Mutations in a minibinder designed against oligoribonuclease

Target, oligoribonuclease: MSGARMVWIDMEMSGLDPERERILEIAAIVTDGDLEVVAEGPEIVVHQPESVLEAMDDWNKTHHGASGLIERVRASTVSEEEAEARILEFLAAHVAPRTAPLAGNSVHQDRRFLARYMPQLEAFLHYRIVDVSTVKELCGRWYPDAYRGRPNKKNVHRALDDIRESIEELRYYRSAIFR

Starting binder, 63 residues: GRFSSDDRREERQLEALAWRIRRRLRRLRRRGSGKSRKIERRLARILAYVIYELRELRRRRNQ

Predicted complex (target, then binder):
């Protein structure tokens, strides 16, 4: 298991409830077990109808408006189904089905959306996760000096950059709090 | 040789994944659009890989 590849996913959604909200952006990176990048995958903005965008709460409207994501969603011609197929094609080039855990920050939430809207992708991944947010939580509780020294987030707001930051954060924790 | 309970679970999971992809391929073929054909080609390659992995798992059981 040590050295097995991991699939890193970051998603932007129209909200937190997968029964009501939809996927707006998805990106993927594959690393090995030592957190070295094997391949960077596509960064895909998913088209959604105006009804989805108008139903977002004020926080999401402001956040996604300020980042320019709303305009990119309107302009996109890529459906959730097409985005799923492109991500799967990328993953299959680098990992066997059912072998790689899902990695990222708070990825249990991403997985809820995958299960509903990209079920072939969800099923392609191993059921285990590598959640940097869990490590962050424990670091803050048990190693407060290390927690204060963690990398600063950049103000970039693209899914691939967010994934790179998550990987860098986990590399930091590995060196700072794991033996 | 003995086939572990983990191997039986993984076989069922690969079979389920193949079934999901086959079902999706049937729907895409019925639509027949240019975008649907691109998605179909991508998923067909994924299905082939899933079937290969399923055959490899079954081969190990028989050795």
């Amino acid at each position: 298991m040590s050295g097995a590849r991991m699939v890193w996913i970051d998603m932007e959604m129209s909200g937190l409830d997968p029964e009501r909200e939809r996927i707006l952006e998805i990106a993927a990176i594959v690393t090995d077990g030592d957190l070295e990048v094997v391949a960077e995958g596509p960064e895909i903005v998913v088209h959604q109808p105006e009804s989805v965008l108008e139903a977002m709460d004020d926080w999401n409207k402001t956040h996604h408006g300020a980042s320019g994501l709303i305009e990119r969603v309107r302009a996109s011609t890529v459906s959730e189904e097409e985005a799923e197929a492109r991500i799967l094609e990328f993953l299959a080039a680098h990992v066997a089905p059912r072998t790689a855990p899902l990695a990222g920050n708070s990825v249990h939430q991403d997985r809820r959306f995958l299960a509903r809207y990209m079920p072939q992708l969800e099923a392609f991944l191993h059921y285990r996760i590598v959640d940097v947010s869990t490590v962050k939580e424990l670091c803050g509780r048990w190693y407060p000096d290390a927690y204060r020294g963690r990398p600063n987030k950049k103000n970039v707001h693209r899914a691939l950059d967010d994934i790179r930051e998550s990987i860098e954060e986990l590399r930091y924790y590995r060196s700072a709090i794991f033996r | 040789g003995r086939f572990s309970s983990d191997d039986r679970r993984e076989e069922r999971q690969l079979e389920a994944l193949a079934w999901r992809i086959r079902r999706r391929l049937r729907r895409l073929r019925r639509r027949g659009s240019g975008k649907s054909r691109k998605i179909e080609r991508r998923l067909a390659r994924i299905l082939a890989y899933v079937i290969y992995e399923l055959r490899e798992l079954r081969r190990r059981r028989n050795q």

The binder's two helices lie across a site with an acidic end (E81, E82, E84), a largely nonpolar middle (A85, L88, A92, A123, F124) bordered by E89, and a loop bearing P97 and R98. All structures and changes in binding are computed, and none is confirmed by measurement. Each mutant is made from and compared with the baseline, the best design so far.

The first mutant, V50F/E53D, alters two helix 2 residues that rest against target P97. Through these mutations, predicted affinity falls sharply. No reliable bound arrangement emerges; phenylalanine may crowd the loop, but its effect cannot be separated from that of aspartate.

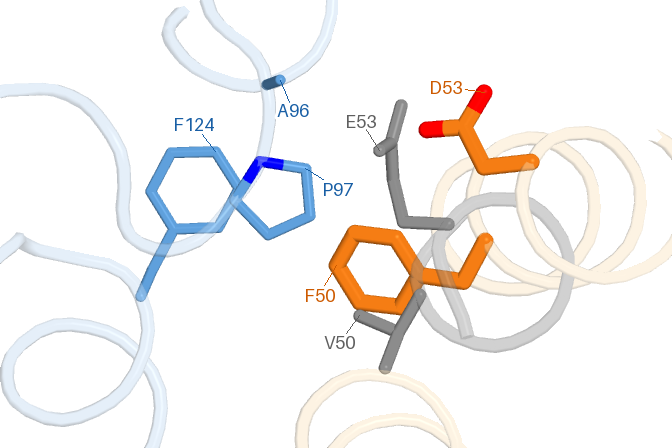
V50F and E53D near target A96, P97 and F124, with old side chains gray, new ones orange and target residues blue. In every panel, a dashed line is a polar contact in that particular model; the discussion ignores those that don't recur across predictions.

R37L changes a helix 2 residue with no steady target contact, while Y49V removes a ring lying against target A92, A96 and P97. With both in place, predicted binding is far weaker than for the baseline. The binder's placement is uncertain, leaving the cause open.

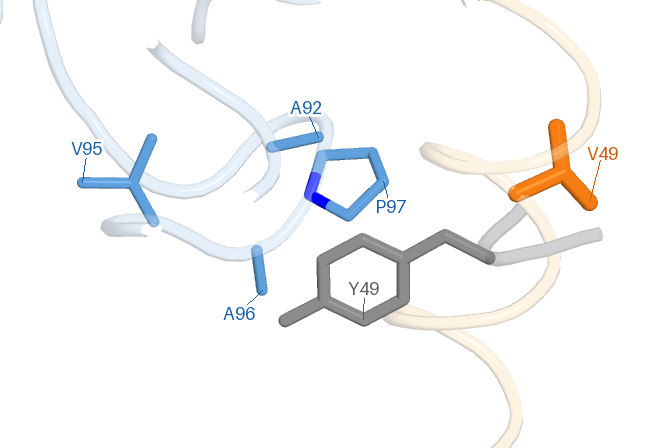
Y49V near target A92, V95, A96 and P97.

In helix 2, I39K replaces a residue touching target E81 and E82, and R42Y one that meets A85 and R86 and forms a salt bridge with E89. Introducing them gives a steep decline in modelled binding. New contacts cannot be assigned, but losing both nonpolar packing and a charge pair is a plausible cause.

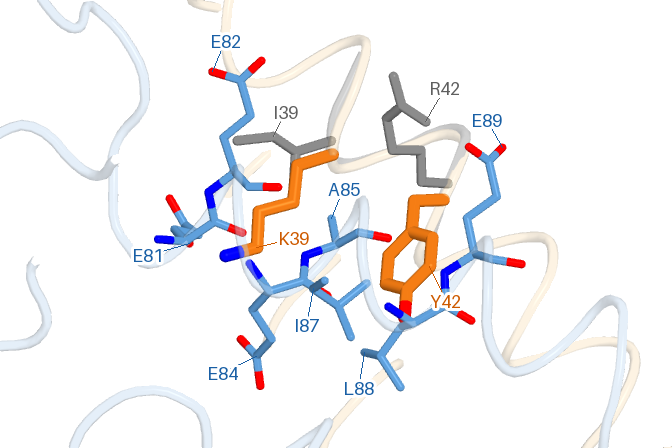
I39K and R42Y, overlaid on the baseline pose, near target E81, E82, A85 and E89.

R42Y is next paired with V50I, changing the binder's contacts with target E89 and P97, respectively. After these mutations, the binder shows a large predicted loss in affinity. It finds no dependable pose, and the recurrence of R42Y casts suspicion on the missing salt bridge without isolating it.

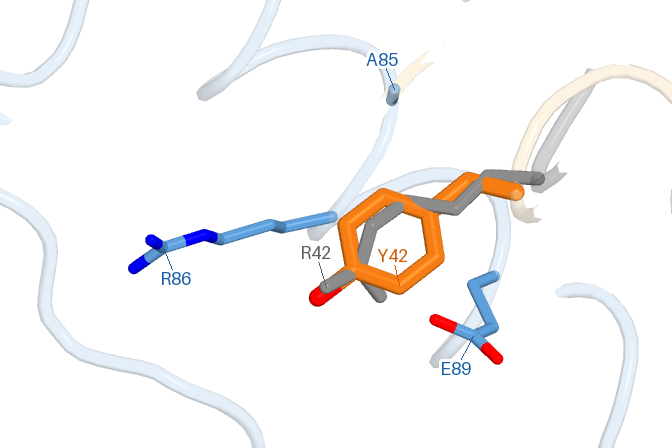
R42Y near target A85, R86 and E89.

R24E/R31N replaces two helix 1 arginines that pair with target E81; R24 also pairs with E84 and hydrogen-bonds to Q120. Computed binding by this mutant trails the baseline by a wide margin. Its geometry is unresolved, but trading two positive charges for a negative one probably makes the acidic patch repulsive.

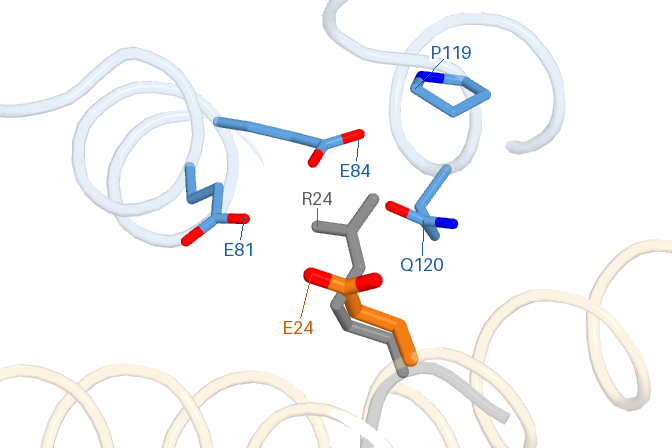
R24E near target E81, E84 and Q120.

E10R changes a helix 1 residue that grazes target R98, and E53Y a helix 2 residue against P97. This form of the binder is predicted to grip the target much less tightly. No clear interface remains. Arginine may repel R98, and tyrosine may be too bulky beside the loop.

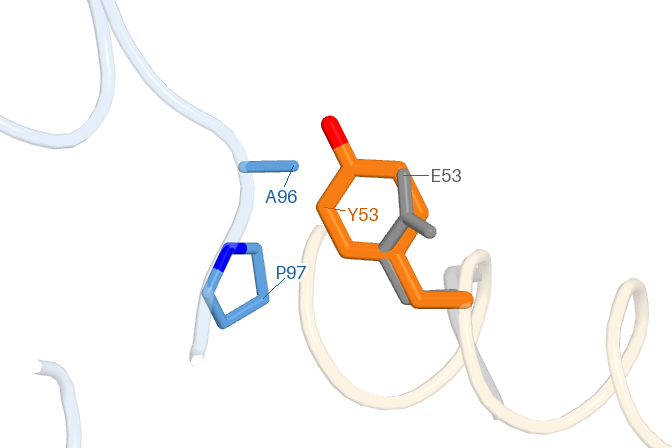
E53Y, overlaid on the baseline pose, near target A96 and P97.

I39K/E53D alters the packing against target E81 and E82 at one end of the site and P97 at the other. Through this pair, expected affinity drops steeply. The pose is unreliable, and although both mutations have appeared in other weakened mutants, neither is tested alone.

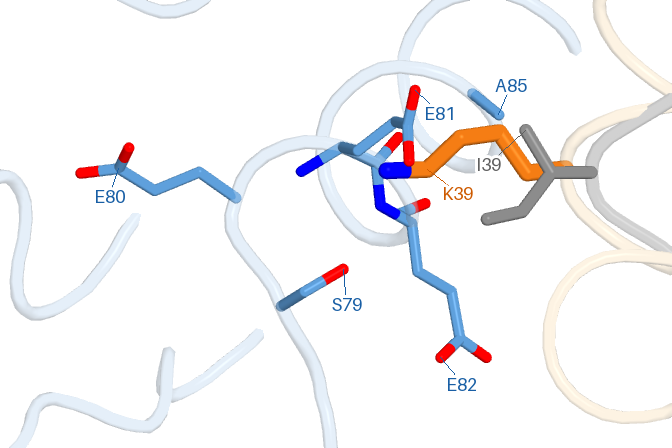
I39K, overlaid on the baseline pose, near target E81, E82 and A85.

K38E reverses a helix 2 charge that has no steady target partner, and E53S shortens a side chain touching P97. With these in place, predicted binding is stronger, and both are carried into a new baseline. Binder S53 still touches P97 and E38 still lacks a partner, so the contacts do not explain the gain. A small neutral residue may fit the loop better, or E38 may stabilize its arginine-rich helix.

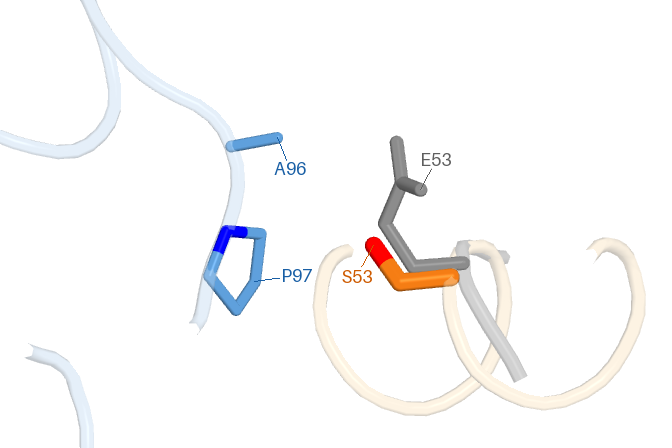
E53S near target A96 and P97.

L14E replaces a helix 1 leucine lying against target P97 and R98. K35S removes a helix 2 lysine that hydrogen-bonds to the target's T77 backbone and pairs with E82. Introducing both brings a large decline in predicted binding. The mutant has no well-defined placement, perhaps because a charge enters a nonpolar contact and serine cannot reach the lysine's partners.

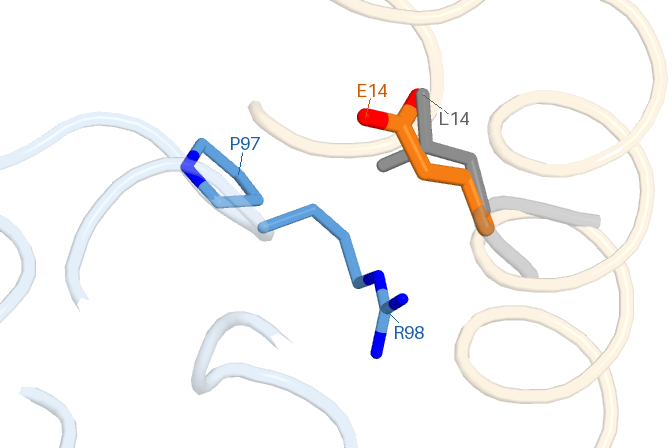
L14E, overlaid on the baseline pose, near target P97 and R98.

Q13W enlarges a helix 1 residue touching target R98, while K35P removes the same lysine from T77 and E82. After these mutations, the binder shows a large loss in computed affinity. Binder W13 still meets R98, but P35 makes no lasting target contact. The lysine's lost bonds are a likely cost, and proline may also distort the helix.

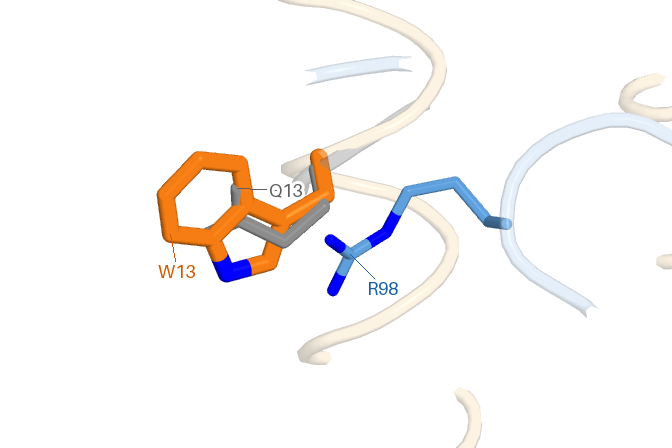
Q13W beside target R98.

In helix 1, Q13E places an acid where glutamine touches target R98, and R20M replaces an arginine that only brushes P119, Q120 and A123. Predicted binding by this mutant surpasses that of the baseline, and both mutations are kept. Binder M20 now packs against those residues, although I21 loses contact with Q120, and E13 touches R98 without a salt bridge. Flexible, nonpolar methionine probably suits the proline and alanine, while glutamate may add general attraction to R98.

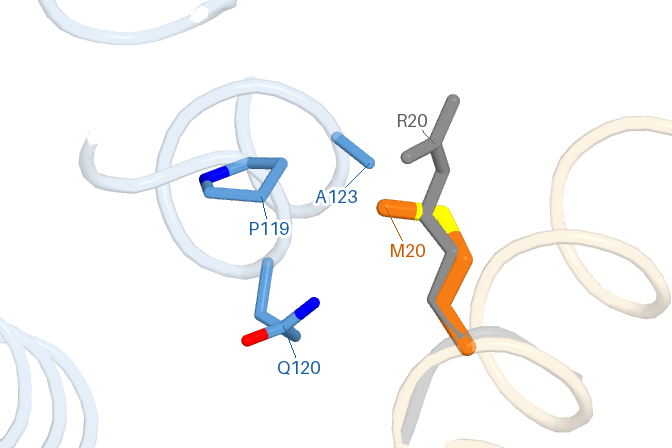
R20M near target P119, Q120 and A123.

E10R reverses a charge that now forms a salt bridge with target R98, and L17I reshapes a helix 1 residue set against Q120, A123 and F124. This form is expected to hold the target far less tightly. Its contacts are uncertain; repulsion from R98 and a poorer fit for isoleucine could both contribute.

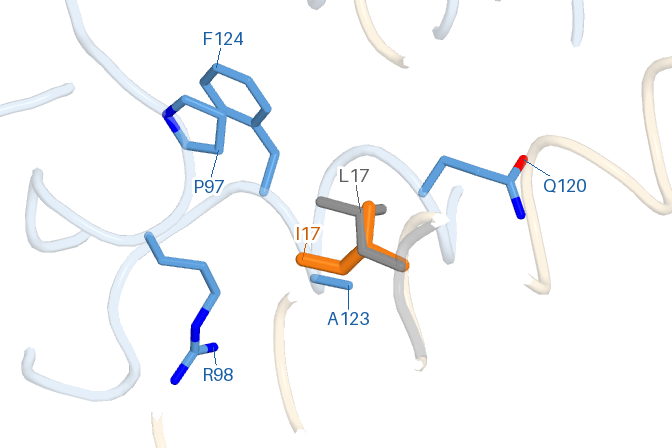
L17I, overlaid on the baseline pose, near target Q120, A123 and F124.

E10Y removes that salt bridge to R98, and Y49V shrinks the residue covering target A92, V95, A96 and P97. Through these changes, predicted affinity holds roughly steady, and the baseline is retained. Binder V49 reaches only P97, and L14, L17 and R24 each lose some packing. However, Y10 lies against R98 and hydrogen-bonds to the P97 backbone, while E13 takes over the salt bridge. These gains may offset the losses, which would explain why Y49V fares better here than with R37L.

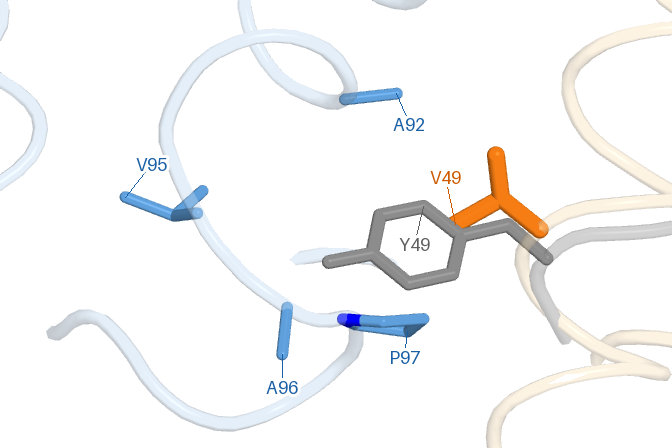
Y49V beside target A92, V95, A96 and P97.

E10Q neutralizes the binder's partner for target R98, and I39H replaces the isoleucine against E81 and E82. With both in place, modelled binding is much weaker than for the baseline. No trustworthy pose results. Since the E10Y mutant tolerates losing the charge, histidine may fit poorly, or glutamine may lack tyrosine's compensating contacts.

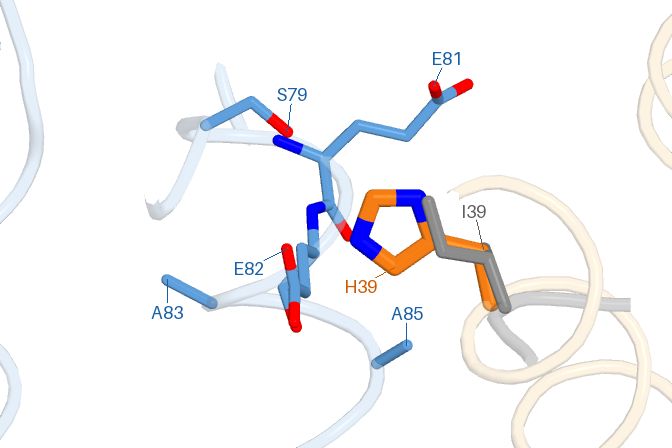
I39H, overlaid on the baseline pose, near target E81, E82 and A85.

L17I/S53M changes the leucine against target Q120, A123 and F124 and the serine against P97. Introducing the pair gives a sharp decline in predicted binding. Binder I17 touches R98 and A123 but not Q120 or F124, and M53 meets A96 and P97. Binder I46 also loses F124, L14 loses R98 and Y49 loses V95, suggesting that altered branching or added bulk unseats the central packing.

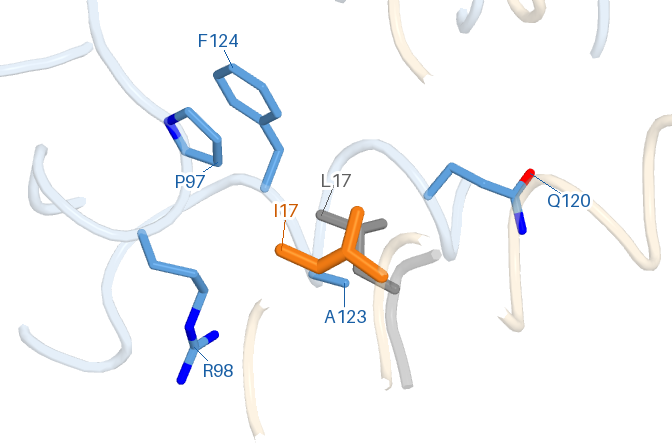
L17I near target R98, Q120, A123 and F124.

In helix 1, R9L replaces an arginine that touches target Y127 and sits near the like-charged R98, while E13I replaces a glutamate touching R98. After these mutations, the binder shows a large predicted loss in affinity. It cannot be placed reliably. Any relief of repulsion seems to be outweighed, perhaps because nonpolar side chains suit this charged edge poorly.

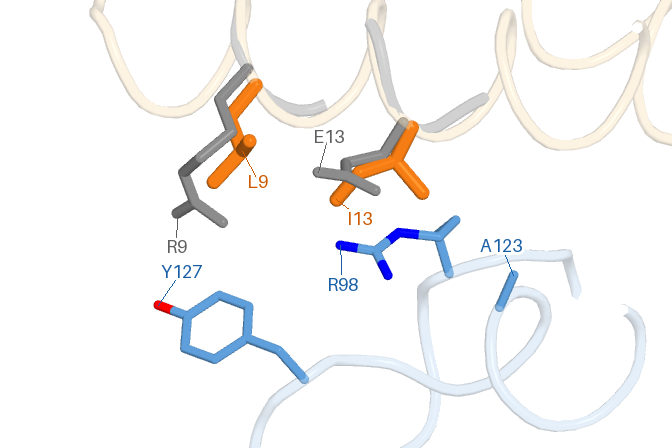
R9L and E13I, overlaid on the baseline pose, near target R98, A123 and Y127.

The best design carries Q13E, R20M, K38E and E53S. It has a confidently modelled interface and is predicted to bind far better than the starting binder.

Final sequence: GRFSSDDRREERELEALAWMIRRRLRRLRRRGSGKSREIERRLARILAYVIYSLRELRRRRNQ

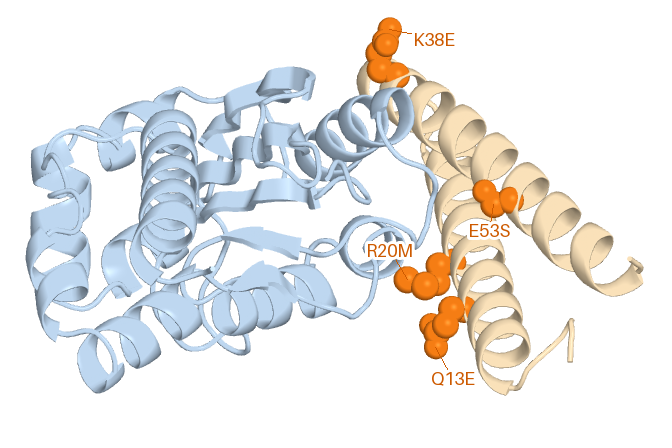
The final complex, with the target pale blue, the binder pale orange and side chains that differ from the start as orange spheres.

The predictions favor a binder matched to each part of the site, although paired mutations leave individual contributions inferred. The target's acidic residues call for positive side chains: binder R24, R27 and R31 at E81, R24 also at E84, and R42 and R45 at E89, with K35 reaching the T77 backbone. Nonpolar packing comes from binder L17 and I46 at F124, M20 at P119 and A123, L43 at A85, I39 along E81 and E82, and L14, Y49 and V50 around P97. At the target loop, the favored binder has a small S53 and acidic E10 and E13 near R98, though Y10 is tolerated together with V49. The predictions disfavor combinations that strip positive charge from the acidic end, put charges at binder positions 14 or 39, place arginine at 10, exchange L17 for isoleucine, or add bulk at 50 or 53.